Scientist: The target is the phosphocarrier protein HPr from Mycoplasmatota, and the binder is an antibody Fv.

The target sequence is: MKDLTVTIIDPIGLHARPASFVASEASKYKSEILLTHNKIGRSGNLKSIMNILTLGIKKNDSITIKFNGEDESEALEGVKKSLIDNNIIEG

The starting design is: VH: QVQLVQSGAEVKKPGASVKVSCKASGYTFTDYLMHWVRQAPGQGLEWMGRIFVDIGLTKYAPRLQDRVTMTRDTSTSTVYMELSSLRSEDTAVYYCARIFFGETDYWGQGTTVTVSS VL: DVVMTQSPLSLPVTLGQPASISCKSSQSLESPLEPALVNWFQQRPGQSPRRLIYEVSYRDSGVPDRFSGSGSGTDFTLKISRVEAEDVGVYYCMQMNENSSTFGQGTRLEIK

In silico complex, binder last:
């Protein structure tokens, strides 16, 4: 079990375009990947664009992503890189 | 103020195609997805599909997947739904709708499509 | 594809009395990772639909608090604590998932 806590810098938040890139990256891994909006305590599947959008994540929100599975280390690194490459979080 | 305005009523023959437009105003068009929902006379609502407006990614109801295409033009803030190989059972009112999590839903006024010989 | 089955399909109610509408899905709509994404819509005679409830239990802005949603797994319920004359119409549940959405067949609410 691994986790990653980060702050969103994208001016609009985790909206449809960045959500699609992150969900696509997350889907490469067999691990379960849970996204939590820390302020409101709601969670969803990071592999699902619809779930990400339900959380209403905005600029400056804190999120936690939990990875659980045999490839959890690779999943964390891949998802983190995707978040940085798409300017969703700071590198 | 959010507004969705659809193109006018259409009368078509079996085998033809119809393309319905839905022009959005009053909000940032690319921040949302758009649904298409139809309602045959005296019948319930049927979800046809949705489009993620920013990236153009679509999902369609399996029953319609072979015949429906949804597109958008971000320069005119307009979503399109095209239904091909029309049949009499496609006679319905067609709605575009902005249905989004935690925000008020908005529906177009509806477009009546009549398919008759 | 997910089937949403509503009951009853016709619901005559005395003014001021409660009403309850059931919606059952053909498979579970939630998992440890994913909440159920069930909406409830109202369609008044001659009008476009309007959402009342999203994500099982959250009321949309401007929706009276006499409307409430609940449920989990495959079983979801819309309740109206005290039916008013303006509540006449057809009510639809709708599930949303990554690949598709599905409406129930509708429940016509009438004042008797």

Where is the site?

Colleague: It spans target helix residues, including Arg17, Met50 and Thr54, strand residues, including Leu34, Arg42 and Asn45, and nearby loops. Numbering runs sequentially along each chain. All structures here, and all judgments of whether a mutation raises, lowers or preserves binding, are computed rather than measured.

Scientist: What does light-chain N97W do in CDR-L3?

Colleague: Asn97 only grazes target Met50. The variant ranks far worse than the start, and no reliable complex is predicted. Tryptophan may be too bulky here, but there are no contacts to confirm that.

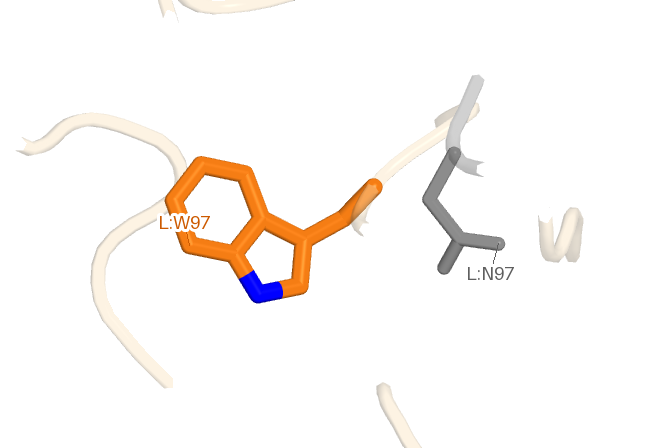
Light-chain N97W is shown with the old side chain gray and the new one orange; target residues, blue in close-ups, are too distant to be drawn here. Dashes in these pictures mark polar contacts in a single prediction; the description keeps to bonds found in a majority of the models.

Scientist: What about heavy-chain D54G with light-chain L33F and E34T?

Colleague: Asp54, in CDR-H2, brushes target Arg17. In CDR-L1, Leu33 rests against target Glu32, Leu34 and Asn45 and pairs backbones with Asn45, while Glu34 hydrogen-bonds to Asn45 and touches target Asn51. Predicted binding is reduced. Phe33 keeps the backbone bond but loses its packing against Asn45, and Thr34 hardly reaches either asparagine. That loosening may outweigh a new contact between light-chain Met96 and target Met50, though no mutation is isolated.

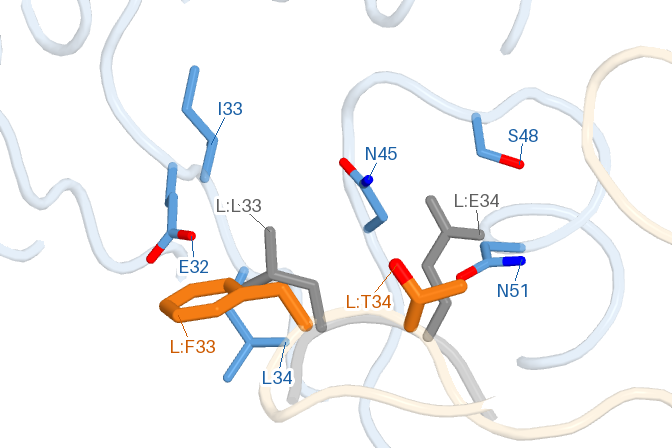
Light-chain L33F and E34T are shown near target Glu32, Leu34, Asn45 and Asn51.

Scientist: And heavy-chain D31N with light-chain L33K and L37I?

Colleague: Asp31, in CDR-H1, skims target Ile12, Leu33 lies against the target's strands, and Leu37, in CDR-L1, meets target Thr54. This variant underperforms badly in silico. Without a dependable pose, the loss can't be traced to any one mutation.

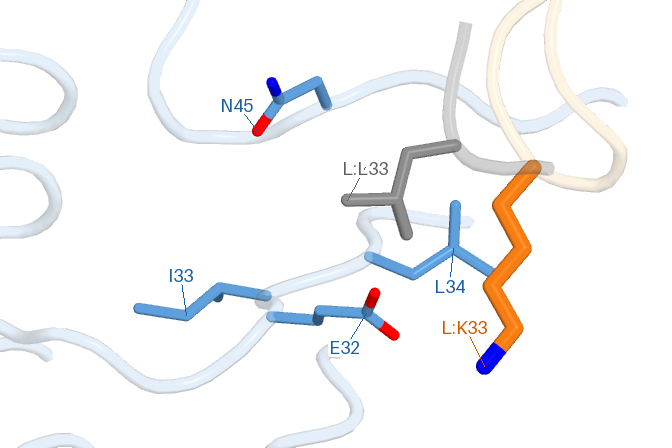
Light-chain L33K is shown near target Glu32, Leu34 and Asn45, with the variant laid onto the earlier design's pose.

Scientist: How does heavy-chain D54L fare?

Colleague: It replaces the aspartate that brushes target Arg17, and it ranks worse than the start. Leucine settles against Arg17, while heavy-chain Phe52 loses contact with target Met50. A hydrocarbon side chain is probably a poorer neighbour for arginine than an acid is.

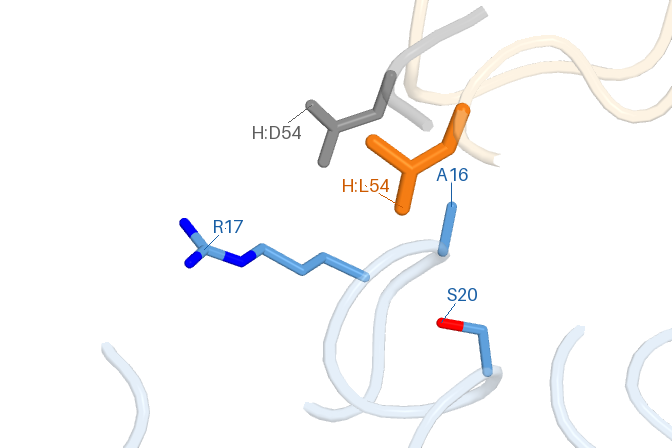
Heavy-chain D54L is shown beside target Ala16, Arg17 and Ser20.

Scientist: What happens with light-chain E34S?

Colleague: Glu34 hydrogen-bonds to target Asn45 and touches Asn51. The mutation is predicted to improve binding, so this variant becomes the running best. Serine gives up the Asn45 contact and hydrogen-bonds to Asn51, suggesting that a small polar group fits comfortably beside these asparagines.

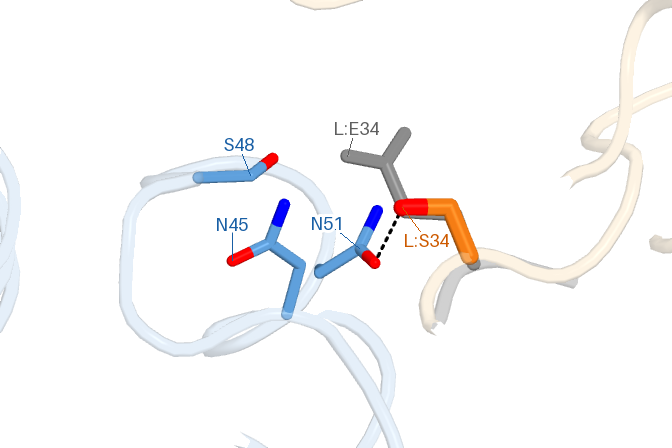
Light-chain E34S is shown with target Asn45, Ser48 and Asn51.

Scientist: With that carried forward, what does light-chain E55R do?

Colleague: Glu55, in CDR-L2, forms a salt bridge with target Arg42. The variant is expected to be a weaker binder. Arg55 hydrogen-bonds to the backbone of target Ser43, and light-chain Leu37 reaches target Met50. These gains probably can't offset replacing a salt bridge with neighbouring positive charges.

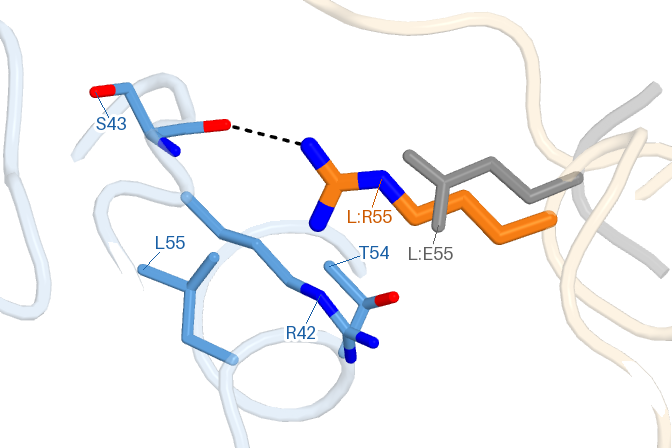
Light-chain E55R is shown near target Arg42, Ser43 and Thr54.

Scientist: And light-chain S34L?

Colleague: Ser34 supplies the hydrogen bond to target Asn51. Predicted binding is sharply reduced, and no trustworthy pose emerges. Leucine's side chain cannot hydrogen-bond and may crowd this polar spot.

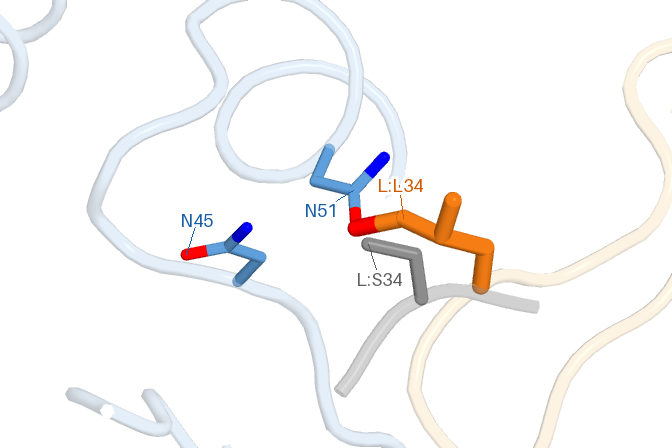
Light-chain S34L is shown beside target Asn45 and Asn51.

Scientist: What about light-chain E98W?

Colleague: Glu98, in CDR-L3, hydrogen-bonds to target Ser48 and the backbone of Ile49 and Met50. The variant ranks far worse than the running best and cannot be placed confidently on the target. A carboxylate can accept hydrogen bonds from backbone amides and tryptophan cannot, so an anchor is probably lost.

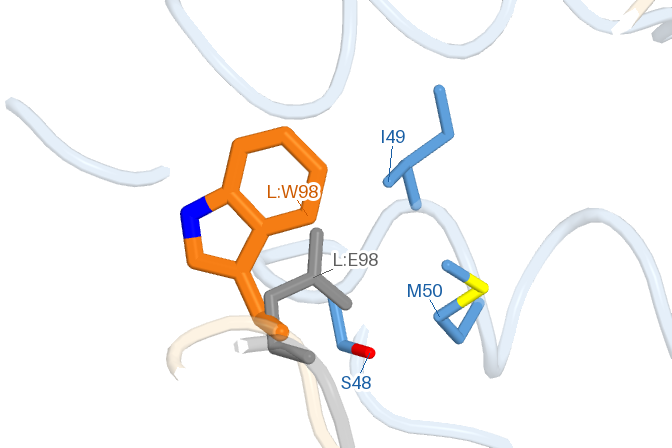
Light-chain E98W is shown with target Ser48, Ile49 and Met50.

Scientist: How about heavy-chain L33Y with light-chain L33V and L37I?

Colleague: Heavy-chain Leu33, in CDR-H1, touches target Met50, light-chain Leu33 lies on the strands, and light-chain Leu37 meets target Thr54. Together the mutations are predicted to impair binding. Tyr33 keeps Met50, Val33 loses target Glu32, and Ile37 shifts to Met50. Among other rearrangements, heavy-chain Phe52 trades Met50 for target Ala16, and light-chain Ser34 switches from target Asn51 to Asn45. The packing may fit less well, but the mutations' effects can't be separated.

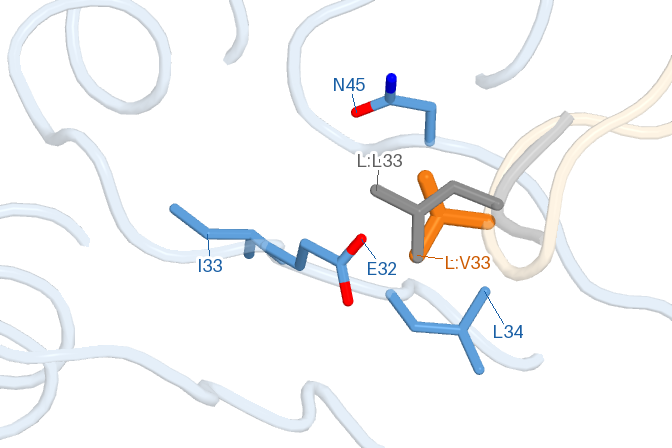
Light-chain L33V is shown against target Glu32, Leu34 and Asn45.

Scientist: What does light-chain M96F do?

Colleague: Met96, in CDR-L3, makes only glancing contact with target Met50. The variant underperforms in silico. Phenylalanine presses against Met50, but heavy-chain Phe52 loses target Leu53, so the ring may disturb neighbouring packing.

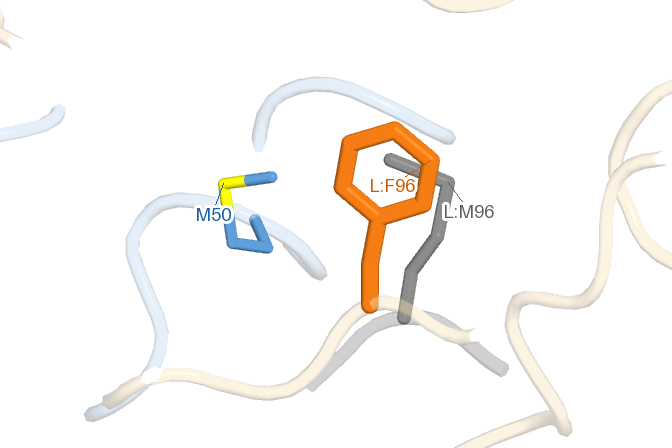
Light-chain M96F is shown next to target Met50.

Scientist: And light-chain E55W?

Colleague: This again replaces the glutamate paired with target Arg42, and predicted binding is reduced. Tryptophan spreads across target Ile40, Arg42, Thr54 and Leu55. Taken with E55R, that suggests the negative charge is worth more here than broader contact.

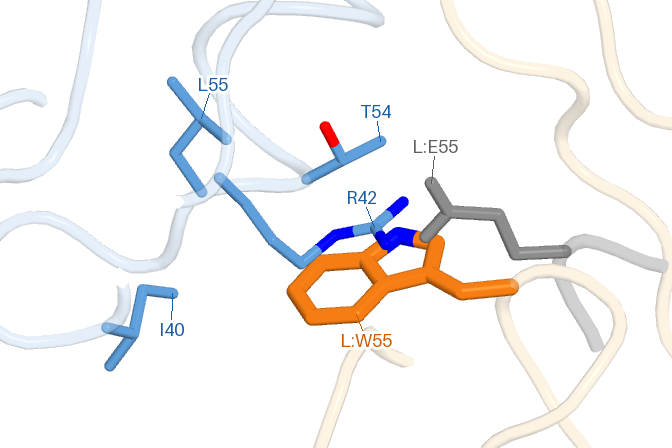
Light-chain E55W is shown among target Ile40, Arg42, Thr54 and Leu55.

Scientist: What happens with light-chain L33N?

Colleague: Leu33 covers target Glu32, Leu34 and Asn45. The variant ranks worse. Asparagine keeps the backbone bond to Asn45 but packs only against Leu34, which implies that a nonpolar side chain adds something beyond the backbone pairing.

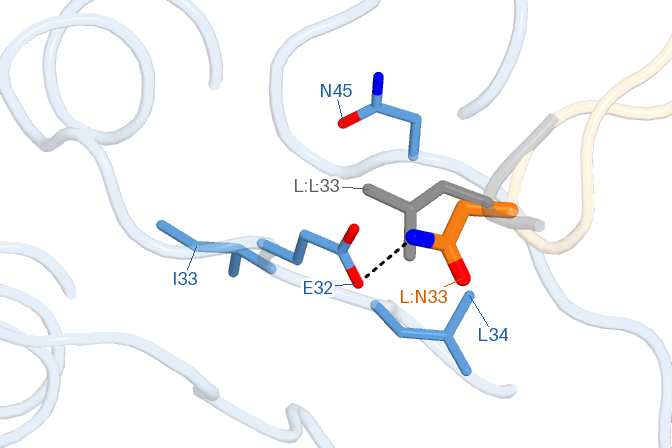
Light-chain L33N is shown near target Glu32, Leu34 and Asn45.

Scientist: What about heavy-chain G102Y?

Colleague: Gly102, in CDR-H3, has no consistent contact with the target. This variant outperforms the running best in silico and replaces it. Tyrosine lies against target Thr54 and Gly56, and light-chain Met96 closes on target Met50. The ring likely covers surface that glycine leaves unused.

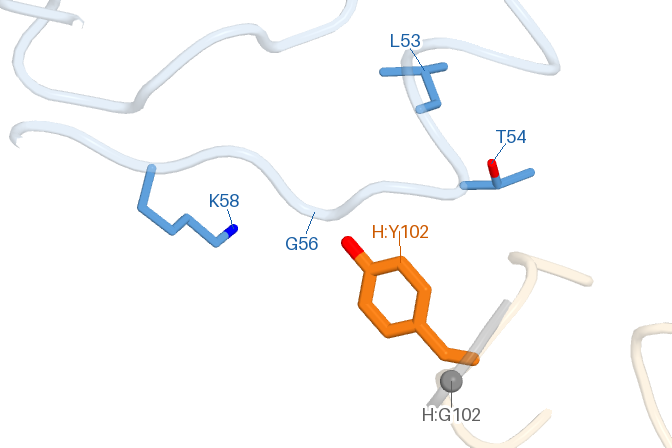
Heavy-chain G102Y is shown with target Leu53, Thr54, Gly56 and Lys58.

Scientist: How does heavy-chain D54E fare on that background?

Colleague: In the running best, Asp54 now sits against target Arg17, with a salt bridge and a hydrogen bond from its own backbone. Predicted binding is improved, and the mutation is kept. Glutamate preserves those interactions and adds hydrogen bonds to target His15 and the backbone of Ala16 and Arg17. Its extra methylene probably lets the same charge reach more partners.

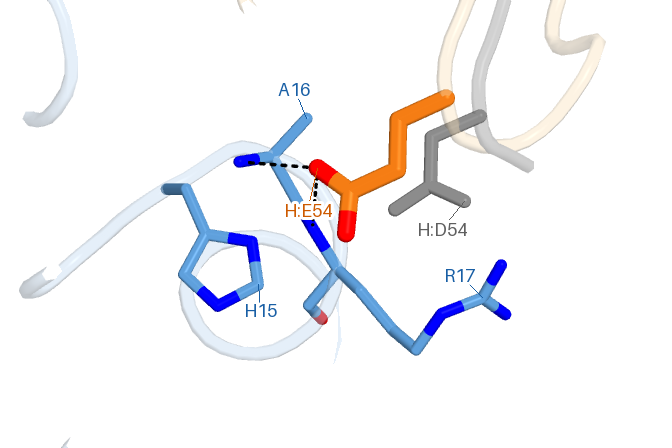
Heavy-chain D54E is shown beside target His15, Ala16 and Arg17.

Scientist: And light-chain Y58D?

Colleague: Tyr58, in CDR-L2, leans on target Arg42. Predicted binding is essentially unchanged, so tyrosine stays. Aspartate forms a salt bridge with Arg42, apparently an even trade for the ring's contact.

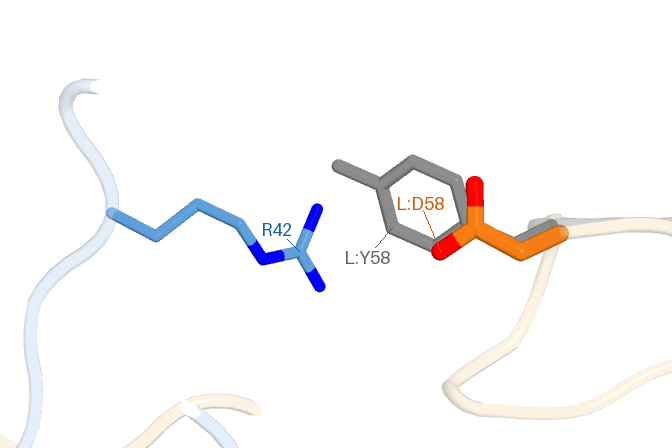
Light-chain Y58D is shown next to target Arg42.

Scientist: What do light-chain L33I, M96E and E98D do together?

Colleague: Leu33 lies on the target's strands, Met96 touches target Met50, and Glu98 bonds to target Ser48 and the backbone of Ile49 and Met50. The variant is expected to be a stronger binder and becomes the running best. Ile33 retains leucine's contacts, and Glu96 still touches Met50. Asp98 keeps the Ser48 and Ile49 bonds but now rests against Met50 without bonding to its backbone. Light-chain Ser34 switches from target Asn51 to Asn45, and light-chain Glu55 gains target Thr54. These contacts don't clearly explain the gain, and no single mutation can take the credit.

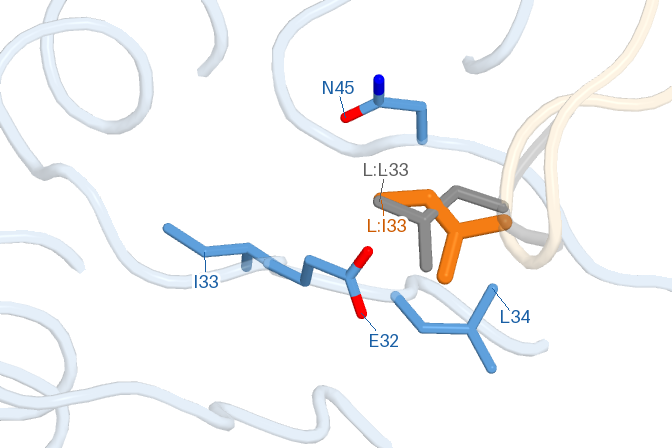
Light-chain L33I is shown against target Glu32, Leu34 and Asn45.

Scientist: Which design is best overall?

Colleague: That one, which ranks far better than the start and has a confidently predicted interface. It carries heavy-chain D54E and G102Y with light-chain L33I, E34S, M96E and E98D.

Its sequence is: VH: QVQLVQSGAEVKKPGASVKVSCKASGYTFTDYLMHWVRQAPGQGLEWMGRIFVEIGLTKYAPRLQDRVTMTRDTSTSTVYMELSSLRSEDTAVYYCARIFFYETDYWGQGTTVTVSS VL: DVVMTQSPLSLPVTLGQPASISCKSSQSLESPISPALVNWFQQRPGQSPRRLIYEVSYRDSGVPDRFSGSGSGTDFTLKISRVEAEDVGVYYCMQENDNSSTFGQGTRLEIK

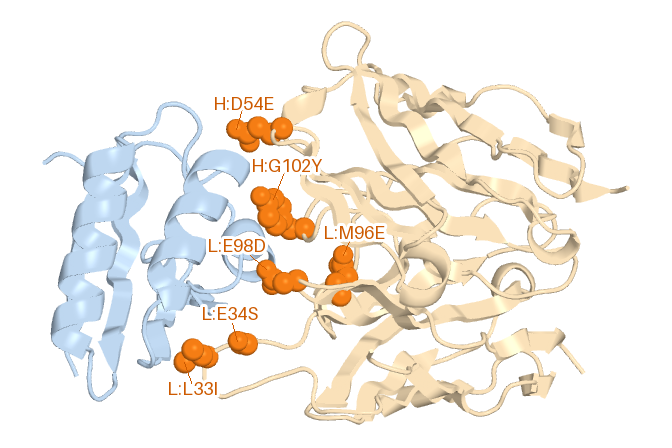
The final complex is shown with the target pale blue, the binder pale orange and the side chains that differ from the start as orange spheres.

Scientist: So what does this target want from a binder?

Colleague: The predictions favor a hydrophobic centre over target Ile49, Met50, Leu53 and Thr54, supplied largely by heavy-chain Leu33, Phe52, Phe100 and Phe101 and light-chain Leu37. Tyrosine at heavy-chain 102 extends that cover to target Gly56.

Around it, they favor well-placed acids: glutamate at heavy-chain 54 for target His15 through Arg17, a carboxylate at light-chain 98 for target Ser48 and the adjoining backbone, and glutamate at light-chain 55, although its salt bridge to target Arg42 is not seen in the final complex. Light-chain 58 can meet that arginine with either tyrosine or aspartate. Along the strands, they favor leucine or isoleucine at light-chain 33, with its backbone paired to target Asn45, followed by a small, hydrogen-bonding serine at 34.

They disfavor large aromatics at light-chain 96 through 98, leucine at light-chain 34, and removing the charge from those favored acids. Extra contact alone is a poor guide, since a side chain can touch more of the target and still rank worse when a charge pair or neighbouring packing is lost.